Biochemist: Which surface of the phage gp16-like protein from Pseudomonadota does this minibinder cover?

The target is MKNRQQFIQLIHIAKSQLGLDDPTYRAMLAGLELPDSTTKMGIPQLGKVLEHLKRSGFKVRSKAGDRSQADDDQSKMLRGLWLELFNLGHIRDASEAALTAWVKRETGADALQWLNGQQAQSTIEKLKRWRKRVVKVGVPPL

The starting binder is SSFDDDFTEEELRQSVPDMLKKVQKGGYSKKEKEEAKRFVKENKDDPKKSYRFLVKILEKNVEDDD

A model of the two together, with the target as the first chain:
Amino acid sequence: MKNRQQFIQLIHIAKSQLGLDDPTYRAMLAGLELPDSTTKMGIPQLGKVLEHLKRSGFKVRSKAGDRSQADDDQSKMLRGLWLELFNLGHIRDASEAALTAWVKRETGADALQWLNGQQAQSTIEKLKRWRKRVVKVGVPPL
Amino acid sequence: SSFDDDFTEEELRQSVPDMLKKVQKGGYSKKEKEEAKRFVKENKDDPKKSYRFLVKILEKNVEDDD
């Protein structure tokens, strides 16, 4: 639940992130049929502005939903890289359990679906660097 | 700036510490967190300046709990 100040802070952050100058921002408010200043708005109107800015490309993180779509694609990439290293002979166990154990050791997360975006990116980069090392240097299979 | 029209002076003074706290607890670099603290401390006389600076940091990785 957001209070008035939190709405206004997010709207200002969105305006800055999207690079909206004042005339463009005010034209947006007019197009939504809203007052020309947030000081004249109630909570429902502030919510309309914030939702419009999100639909217009304002990028935010959400605690609950942060990993929903990116997690599926990042999890597929982790599994693919893991399998690739197994096929190259540098990982002895291609199973989900083995990947999960490695991820837990690297991040503390108990499963791939619990990785946040930075943890998922970090583990992907670690596997990519491992693959690069074994291909470039010609390290023989185990 | 539209920021000047959107807050009373008291609301602005309340917002600066709140936003600084969000920077400190958020996924920002240690350098960014230190810069934010220093900027707010150095600009106690001008909370609008601090607010604008914090908006530029927060835009990079802002959270919305709702």
């Amino acid at each position: 639940m957001k209070n008035r100040q939190q709405f206004i802070q997010l709207i200002h952050i969105a305006k800055s992130q999207l690079g909206l100058d004042d005339p463009t921002y005010r034209a947006m408010l007019a197009g939504l049929e809203l007052p020309d200043s947030t000081t004249k708005m109630g909570i429902p109107q502030l919510g309309k502005v914030l939702e419009h800015l999100k639909r217009s490309g304002f990028k935010v993180r959400s605690k609950a939903g942060d990993r929903s779509q990116a997690d599926d694609d990042q999890s597929k990439m982790l599994r693919g890289l893991w399998l690739e290293l197994f096929n190259l002979g540098h990982i002895r166990d291609a199973s989900e359990a083995a990947l999960t154990a490695w991820v837990k050791r690297e991040t503390g997360a108990d499963a791939l679906q619990w990785l946040n975006g930075q943890q998922a990116q970090s583990t992907i980069e670690k596997l990519k660097r491992w693959r690069k090392r074994v291909v470039k240097v010609g390290v023989p299979p185990l | 700036s539209s920021f000047d029209d959107d807050f009373t002076e008291e609301e602005l003074r309340q917002s600066v510490p709140d936003m600084l706290k969000k920077v400190q607890k958020g996924g920002y670099s240690k350098k960014e967190k230190e810069e934010a603290k220093r900027f707010v401390k150095e600009n106690k006389d001008d909370p609008k300046k601090s607010y604008r600076f914090l908006v530029k940091i927060l835009e990079k990785n802002v959270e919305d709990d709702d």

Structural biologist: Mainly the helical stretch from the target's Gln5 to Gln17, plus a loop around its Val60 and nearby lysines. Every structure and binding outcome we discuss is computed, not measured.

Biochemist: The starting binder is our template. Take asparagine in place of Asp18, which hydrogen-bonds to target Gln9, and isoleucine in place of Asp66, which pairs with target Lys2.

Structural biologist: That mutant ranks about the same, so the template stays. Both interactions go, but Ile66 rests on target Leu10 and its backbone bonds to Gln6, perhaps compensating.

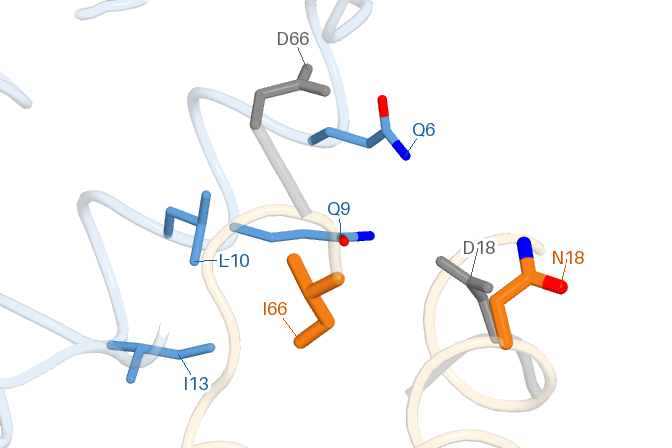
Isoleucine at 66 and asparagine at 18 near target Gln6, Gln9, Leu10 and Ile13, old binder overlaid, with old side chains gray, new ones orange and target residues blue. Only one of the repeated predictions is pictured each time, with dashes for its possible hydrogen bonds; the text follows the consensus of the predictions, so the two can differ.

Biochemist: What about glutamate in place of Asp18, with valine in place of Asn61, a loop residue lying against target Arg61?

Structural biologist: Predicted affinity is essentially unchanged. Glu18 still reaches Gln9, and Val61 still meets Arg61.

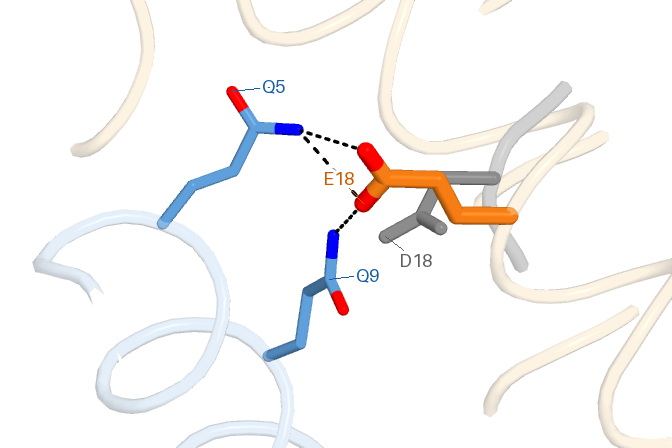
Glutamate at 18 with target Gln5 and Gln9.

Biochemist: And asparagine in place of Gln14, whose amide bonds from the first helix to target Gln5?

Structural biologist: It is predicted to be tolerated, without gain. The shorter side chain only grazes Gln5, suggesting that bond contributes little.

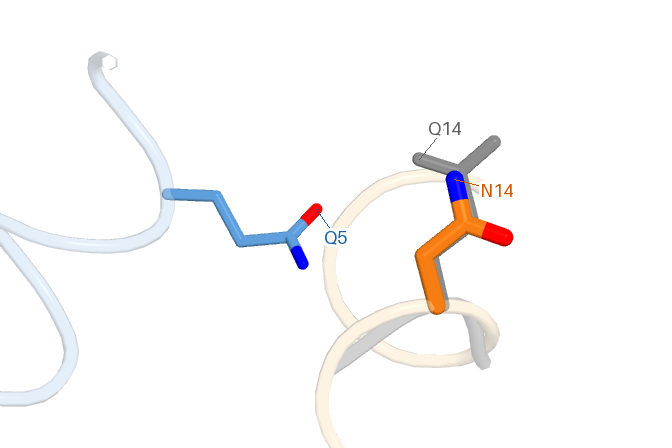
Asparagine at 14 near target Gln5, old binder overlaid.

Biochemist: Asp6, in the opening loop, hydrogen-bonds to target His12, Ser37 and Thr38. Suppose we put leucine in place of Asp6 and threonine in place of Gly27, which has no steady contact.

Structural biologist: We get a poorer predicted binder. Leu6 touches His12 but cannot make those side-chain bonds. That is the likely cost, though Thr27, still off the target, could affect the fold.

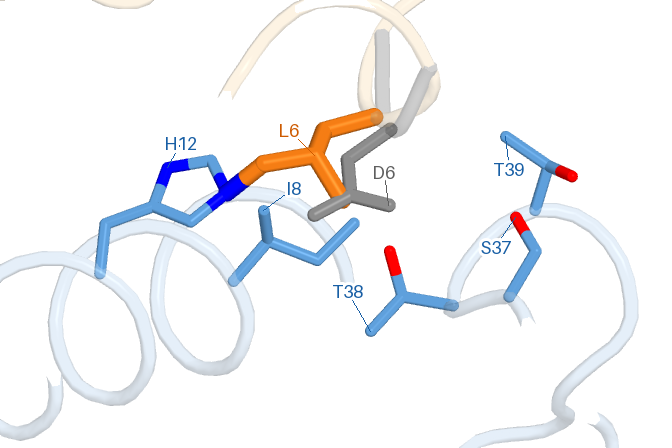
Leucine at 6 with target Ile8, His12, Ser37, Thr38 and Thr39.

Biochemist: How about proline in place of Asp65, a tail residue that just brushes target Lys63?

Structural biologist: The ranking hardly moves. Pro65 stays peripheral, and new contacts from the binder's Glu63 to target Lys63 and Ala64 bring no evident benefit.

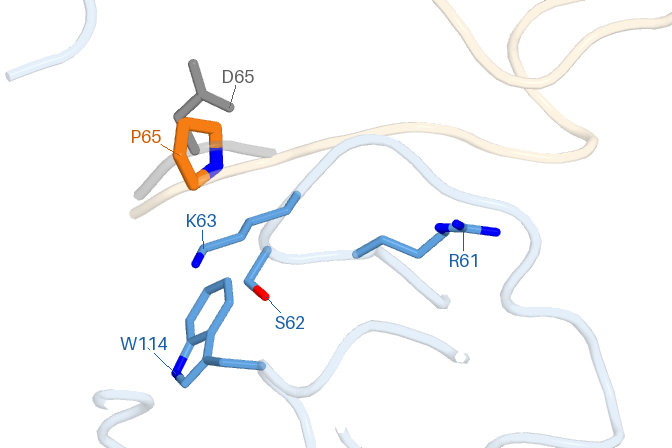
Proline at 65 with target Arg61, Ser62, Lys63 and Trp114.

Biochemist: Consider methionine in place of Phe3, tyrosine in place of Phe7 and threonine in place of Ser15. Both rings lie on target His12, Phe7 also covers Gln5 and Ile8, and Ser15 bonds to Gln9.

Structural biologist: Together they are expected to reduce affinity. Met3 adds contact with target Lys15 and Tyr7 bonds to the target's backbone, but Thr15 loses the Gln9 bond. That loss may matter, although the swaps cannot be separated.

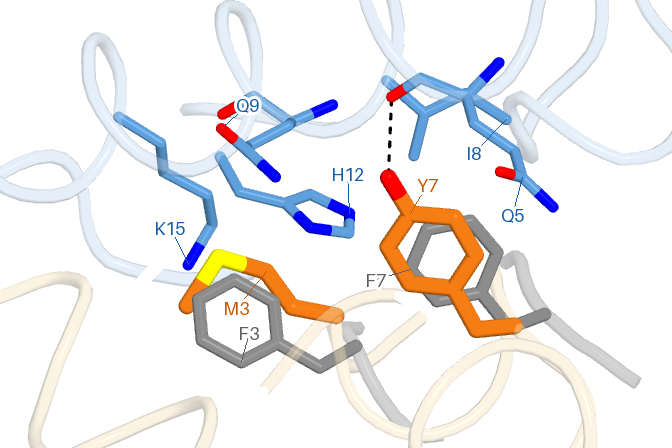
Tyrosine at 7 and methionine at 3 with target Gln5, Ile8, Gln9, His12 and Lys15.

Biochemist: Now leucine in place of Phe3, histidine in place of Glu11 and asparagine in place of Tyr51. Glu11 skims target Arg4 and Gln5, while Tyr51, in the third helix, lies against His12 and bonds to it.

Structural biologist: This mutant ranks worse. Leu3 extends to target Lys15 and Tyr25, and His11 engages Gln5 and Ile8. But Asn51 keeps only the hydrogen bond, and the binder's Asp6 leaves His12. Thinner packing around that histidine probably outweighs the additions.

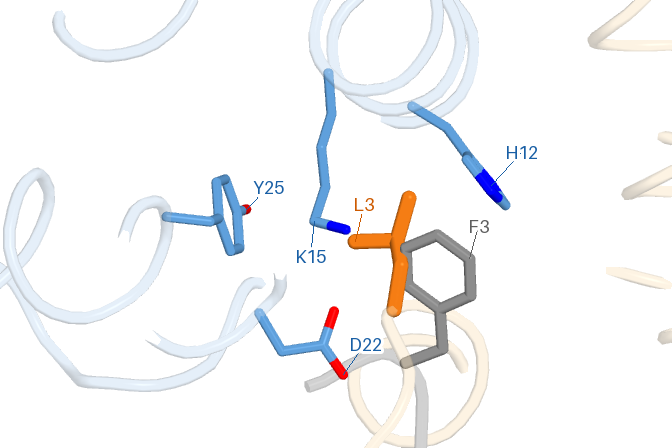
Leucine at 3 with target His12, Lys15, Asp22 and Tyr25.

Biochemist: Take leucine in place of Phe3 again, with leucine in place of Glu59 and lysine in place of Glu63. Glu59, in the third helix, bonds to target Ser16 and Gln17, and Glu63 lies along Arg61.

Structural biologist: Predicted affinity is lower. Leu3 still touches His12, but Leu59 loses its side-chain bonds, and Lys63 puts positive charge beside the target's arginine. Any of these swaps could contribute.

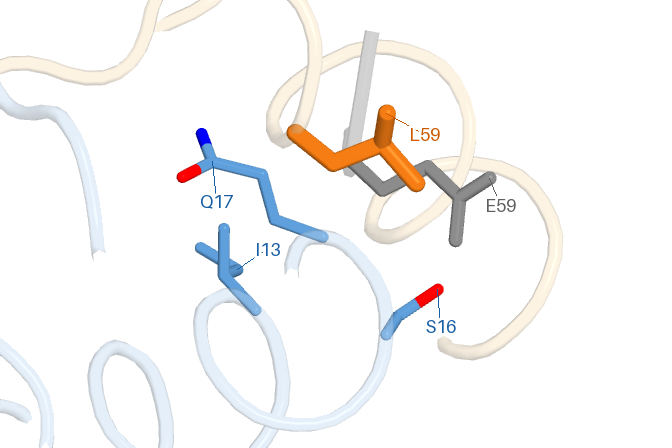
Leucine at 59 with target Ile13, Ser16 and Gln17.

Biochemist: What of tryptophan in place of Phe3, arginine in place of Asp6 and methionine in place of Phe7, all neighbors of target His12?

Structural biologist: The combination is predicted to be damaging. Trp3 and Met7 stay on His12, though Met7 gives up Gln5. Arg6 loses the aspartate's hydrogen bonds and approaches target Lys40, where like charges probably repel.

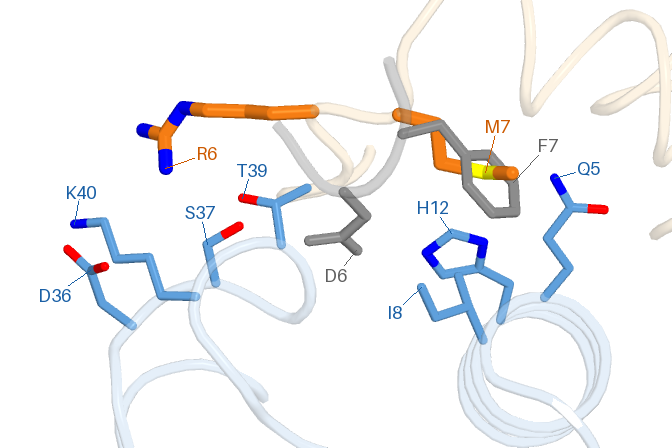
Arginine at 6 and methionine at 7 with target Gln5, Ile8, His12, Ser37, Thr39 and Lys40.

Biochemist: In the tail, try isoleucine in place of Glu63, beside target Arg61, and glutamate in place of Asp64. That aspartate bridges target Lys2 and Lys54, touches Leu10 and Val60, and pairs backbones with Arg61.

Structural biologist: This is a better predicted binder and becomes the template. Glu64 keeps those interactions and adds backbone pairing with target Lys63, against which Ile63 now rests. The tail may be better seated, but neither swap alone can take credit.

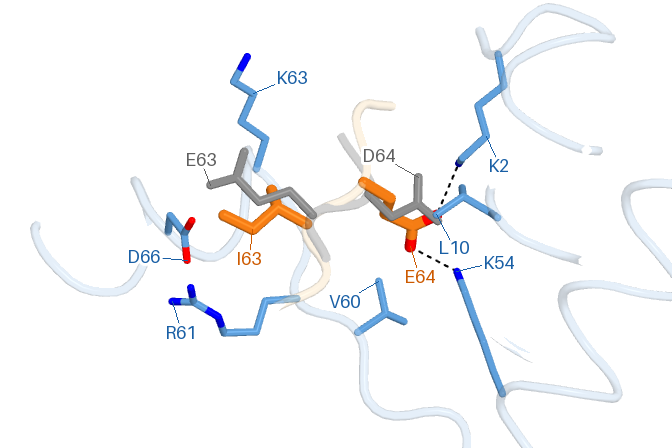
Glutamate at 64 and isoleucine at 63 with target Lys2, Leu10, Lys54, Val60, Arg61, Lys63 and Asp66.

Biochemist: On that template, what does aspartate in place of Phe3, the ring against target His12, do?

Structural biologist: It is expected to enhance affinity, so it carries forward. Asp3 stays on His12 and forms a salt bridge with target Lys15. That pairing plausibly outweighs the nearby negative charge of target Asp22 and the loop's lost bonds to Ser37.

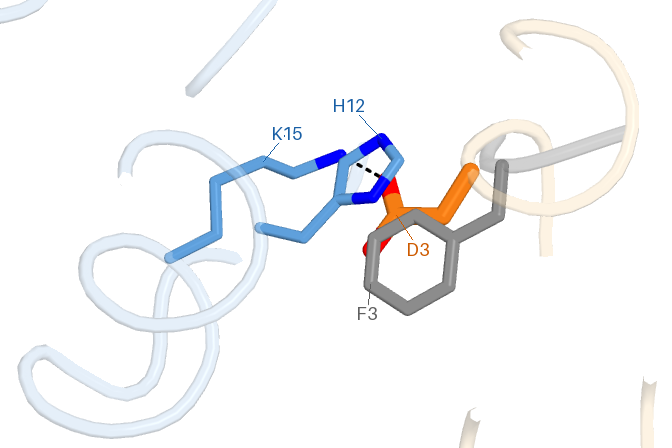
Aspartate at 3 with target His12 and Lys15.

Biochemist: Then glutamate in place of Asp3, the partner of target Lys15, and phenylalanine in place of Leu58, which sits on target Ile13?

Structural biologist: That ranks far worse. Glu3 keeps the salt bridge and the new ring still meets Ile13. A few neighboring contacts shift, and the ring may crowd the third helix, but the contacts don't explain so large a drop.

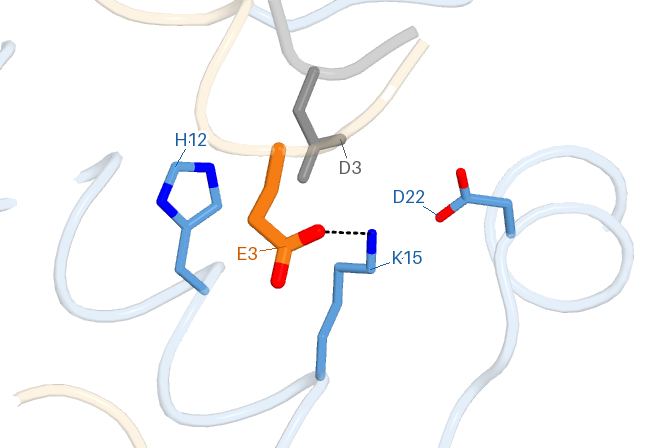
Glutamate at 3 with target His12, Lys15 and Asp22.

Biochemist: Consider leucine in place of Asp3, alanine in place of Glu59 and proline in place of Val62. Valine nestles among target Ile13, Phe58 and Val60, pairing backbones with Arg61.

Structural biologist: Predicted affinity holds about level, and the template stands. Pro62 preserves the valine's contacts. Leu3 loses the Lys15 bridge and Ala59 its side-chain bonds at Ser16 and Gln17, so either those are dispensable here or proline offsets their loss.

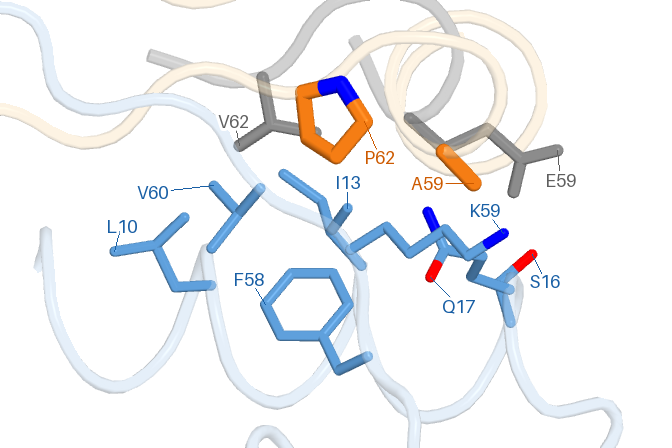
Proline at 62 and alanine at 59 with target Leu10, Ile13, Ser16, Gln17, Phe58, Lys59 and Val60.

Biochemist: And tyrosine in place of Val62, alone, in that hydrophobic patch?

Structural biologist: The mutant is a poorer predicted binder. Tyr62 reaches target Leu10 but leaves Phe58, while the binder's Val55 and Glu64 lose their packing on Ile13 and Leu10, respectively. The ring seems too bulky for its neighbors.

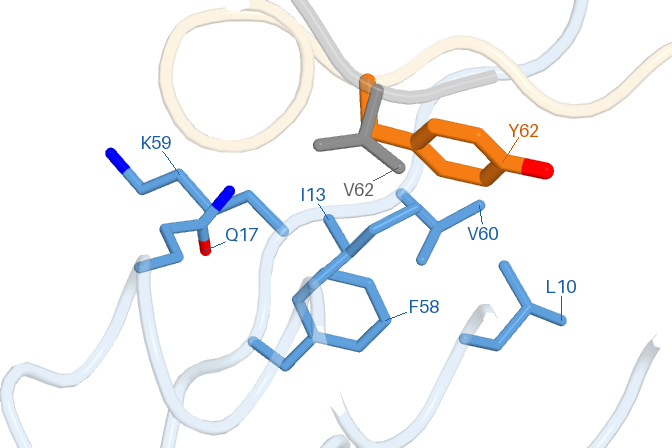
Tyrosine at 62 with target Leu10, Ile13, Gln17, Phe58, Lys59 and Val60.

Biochemist: Take proline in place of Ser1, asparagine in place of Ser2 and lysine in place of Leu58. Ser1 grazes target Asp22, Ser2 bonds to Asp22 and Arg26, and Leu58 covers Ile13.

Structural biologist: These are predicted to be tolerated, with no improvement. The binder's tip lets go, suggesting it matters little. Lys58 still meets Ile13, presumably through its hydrocarbon stem.

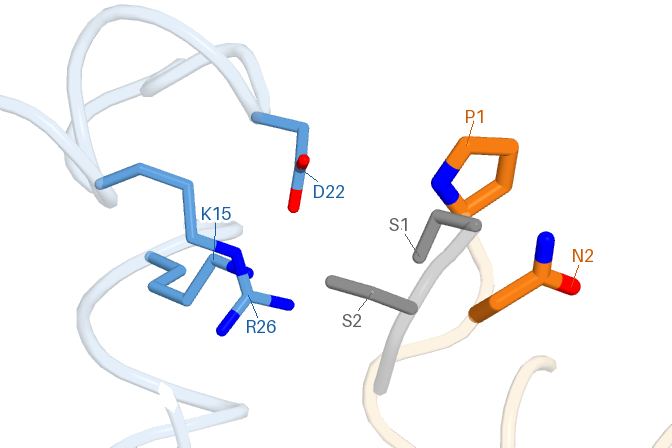
Asparagine at 2 and proline at 1 with target Lys15, Asp22 and Arg26.

Biochemist: What about leucine in place of Asp3, aspartate in place of the noncontacting Gly27, and proline in place of Glu59, beside target Ser16 and Gln17?

Structural biologist: Predicted affinity falls, despite a new salt bridge from Asp27 to target Arg61. Pro59 touches Ile13, but the binder's Val55 leaves it. Since Leu3 with Ala59 is tolerated alongside Pro62, I suspect proline at 59 distorts the helix, though that swap isn't isolated.

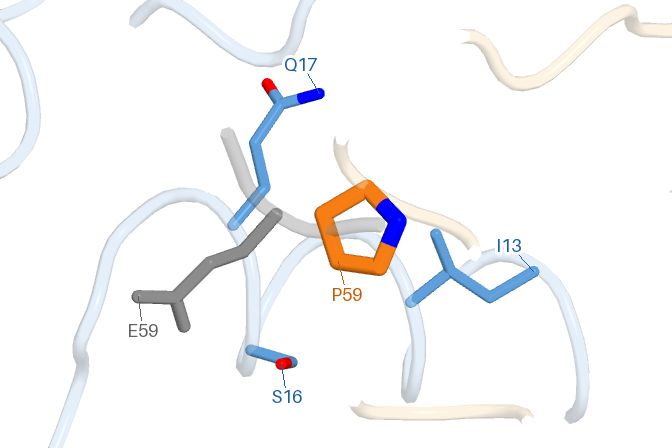
Proline at 59 with target Ile13, Ser16 and Gln17.

Biochemist: Suppose we have aspartate in place of Ser1, near target Asp22, leucine in place of Glu59, and leucine in place of Glu64, the bridge between target Lys2 and Lys54.

Structural biologist: It ranks far worse, with no reliable pose from which to read contacts. Removing the charge between those lysines is my main suspect, but Leu59 appears in another poorer mutant too.

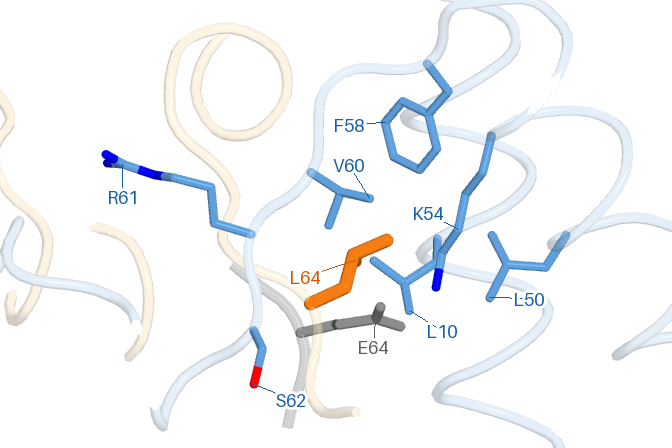
Leucine at 64, laid onto the template's pose, with target Leu10, Leu50, Lys54, Phe58, Val60, Arg61 and Ser62.

Biochemist: And leucine in place of Gln14, which bonds to target Gln5, with proline in place of Val62 and aspartate in place of Glu64, both anchoring the tail?

Structural biologist: The set is predicted to be advantageous and becomes the template. Leu14 scarcely meets Gln5, Pro62 fills the hydrophobic patch, and Asp64 keeps both lysine bridges while losing Val60 and Lys63. Proline may stiffen the tail in its bound shape, but the contacts don't explain the gain.

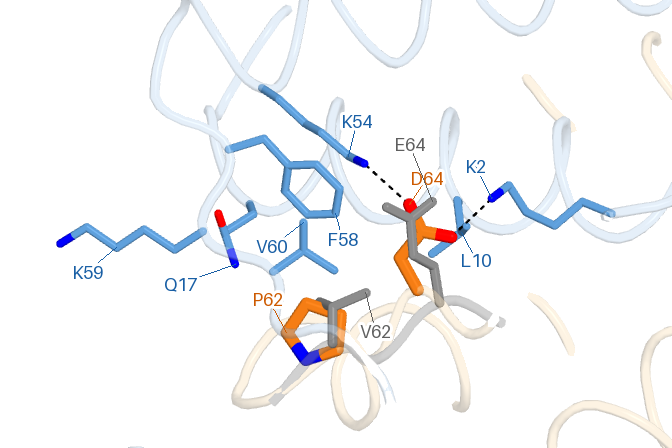
Aspartate at 64 and proline at 62, old binder overlaid, with target Lys2, Leu10, Gln17, Lys54, Phe58, Lys59 and Val60.

Biochemist: Which design is best overall?

Structural biologist: That one, a far better predicted binder than the start, with a confidently modelled interface. It carries Asp3, Leu14, Pro62 and Ile63, with position 64 back to aspartate.

Its sequence is SSDDDDFTEEELRLSVPDMLKKVQKGGYSKKEKEEAKRFVKENKDDPKKSYRFLVKILEKNPIDDD

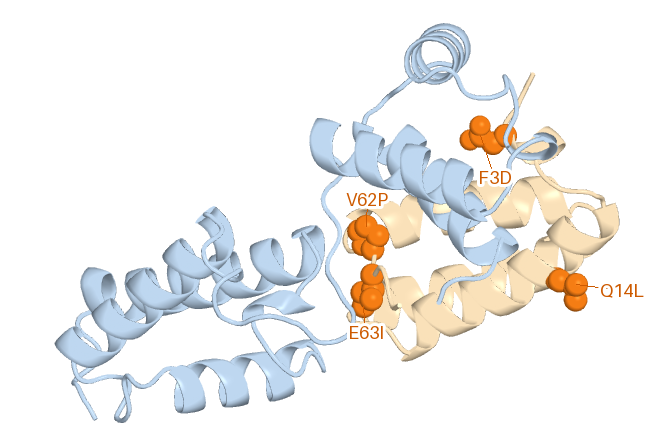
The final complex, target pale blue and binder pale orange, with side chains that differ from the start as orange spheres.

Biochemist: So what does this target want?

Structural biologist: The predictions favor surrounding its His12 with the binder's Asp6, Phe7 and Tyr51, with aspartate at 3 helpful beside its Lys15. Along its helix, they favor retaining the binder's Ser15 at Gln9, Val55 and Leu58 on Ile13, and Glu59 at Ser16 and Gln17. In the tail, they favor compact, nonpolar proline or valine at 62 and an acid at 64 between the target's Lys2 and Lys54. Binder positions 1, 2, 14, 18 and 65 look forgiving. They argue against tyrosine at 62 and, less certainly because the swaps come in groups, against phenylalanine at 58, leucine or proline at 59, and losing the acid at 6 or 64.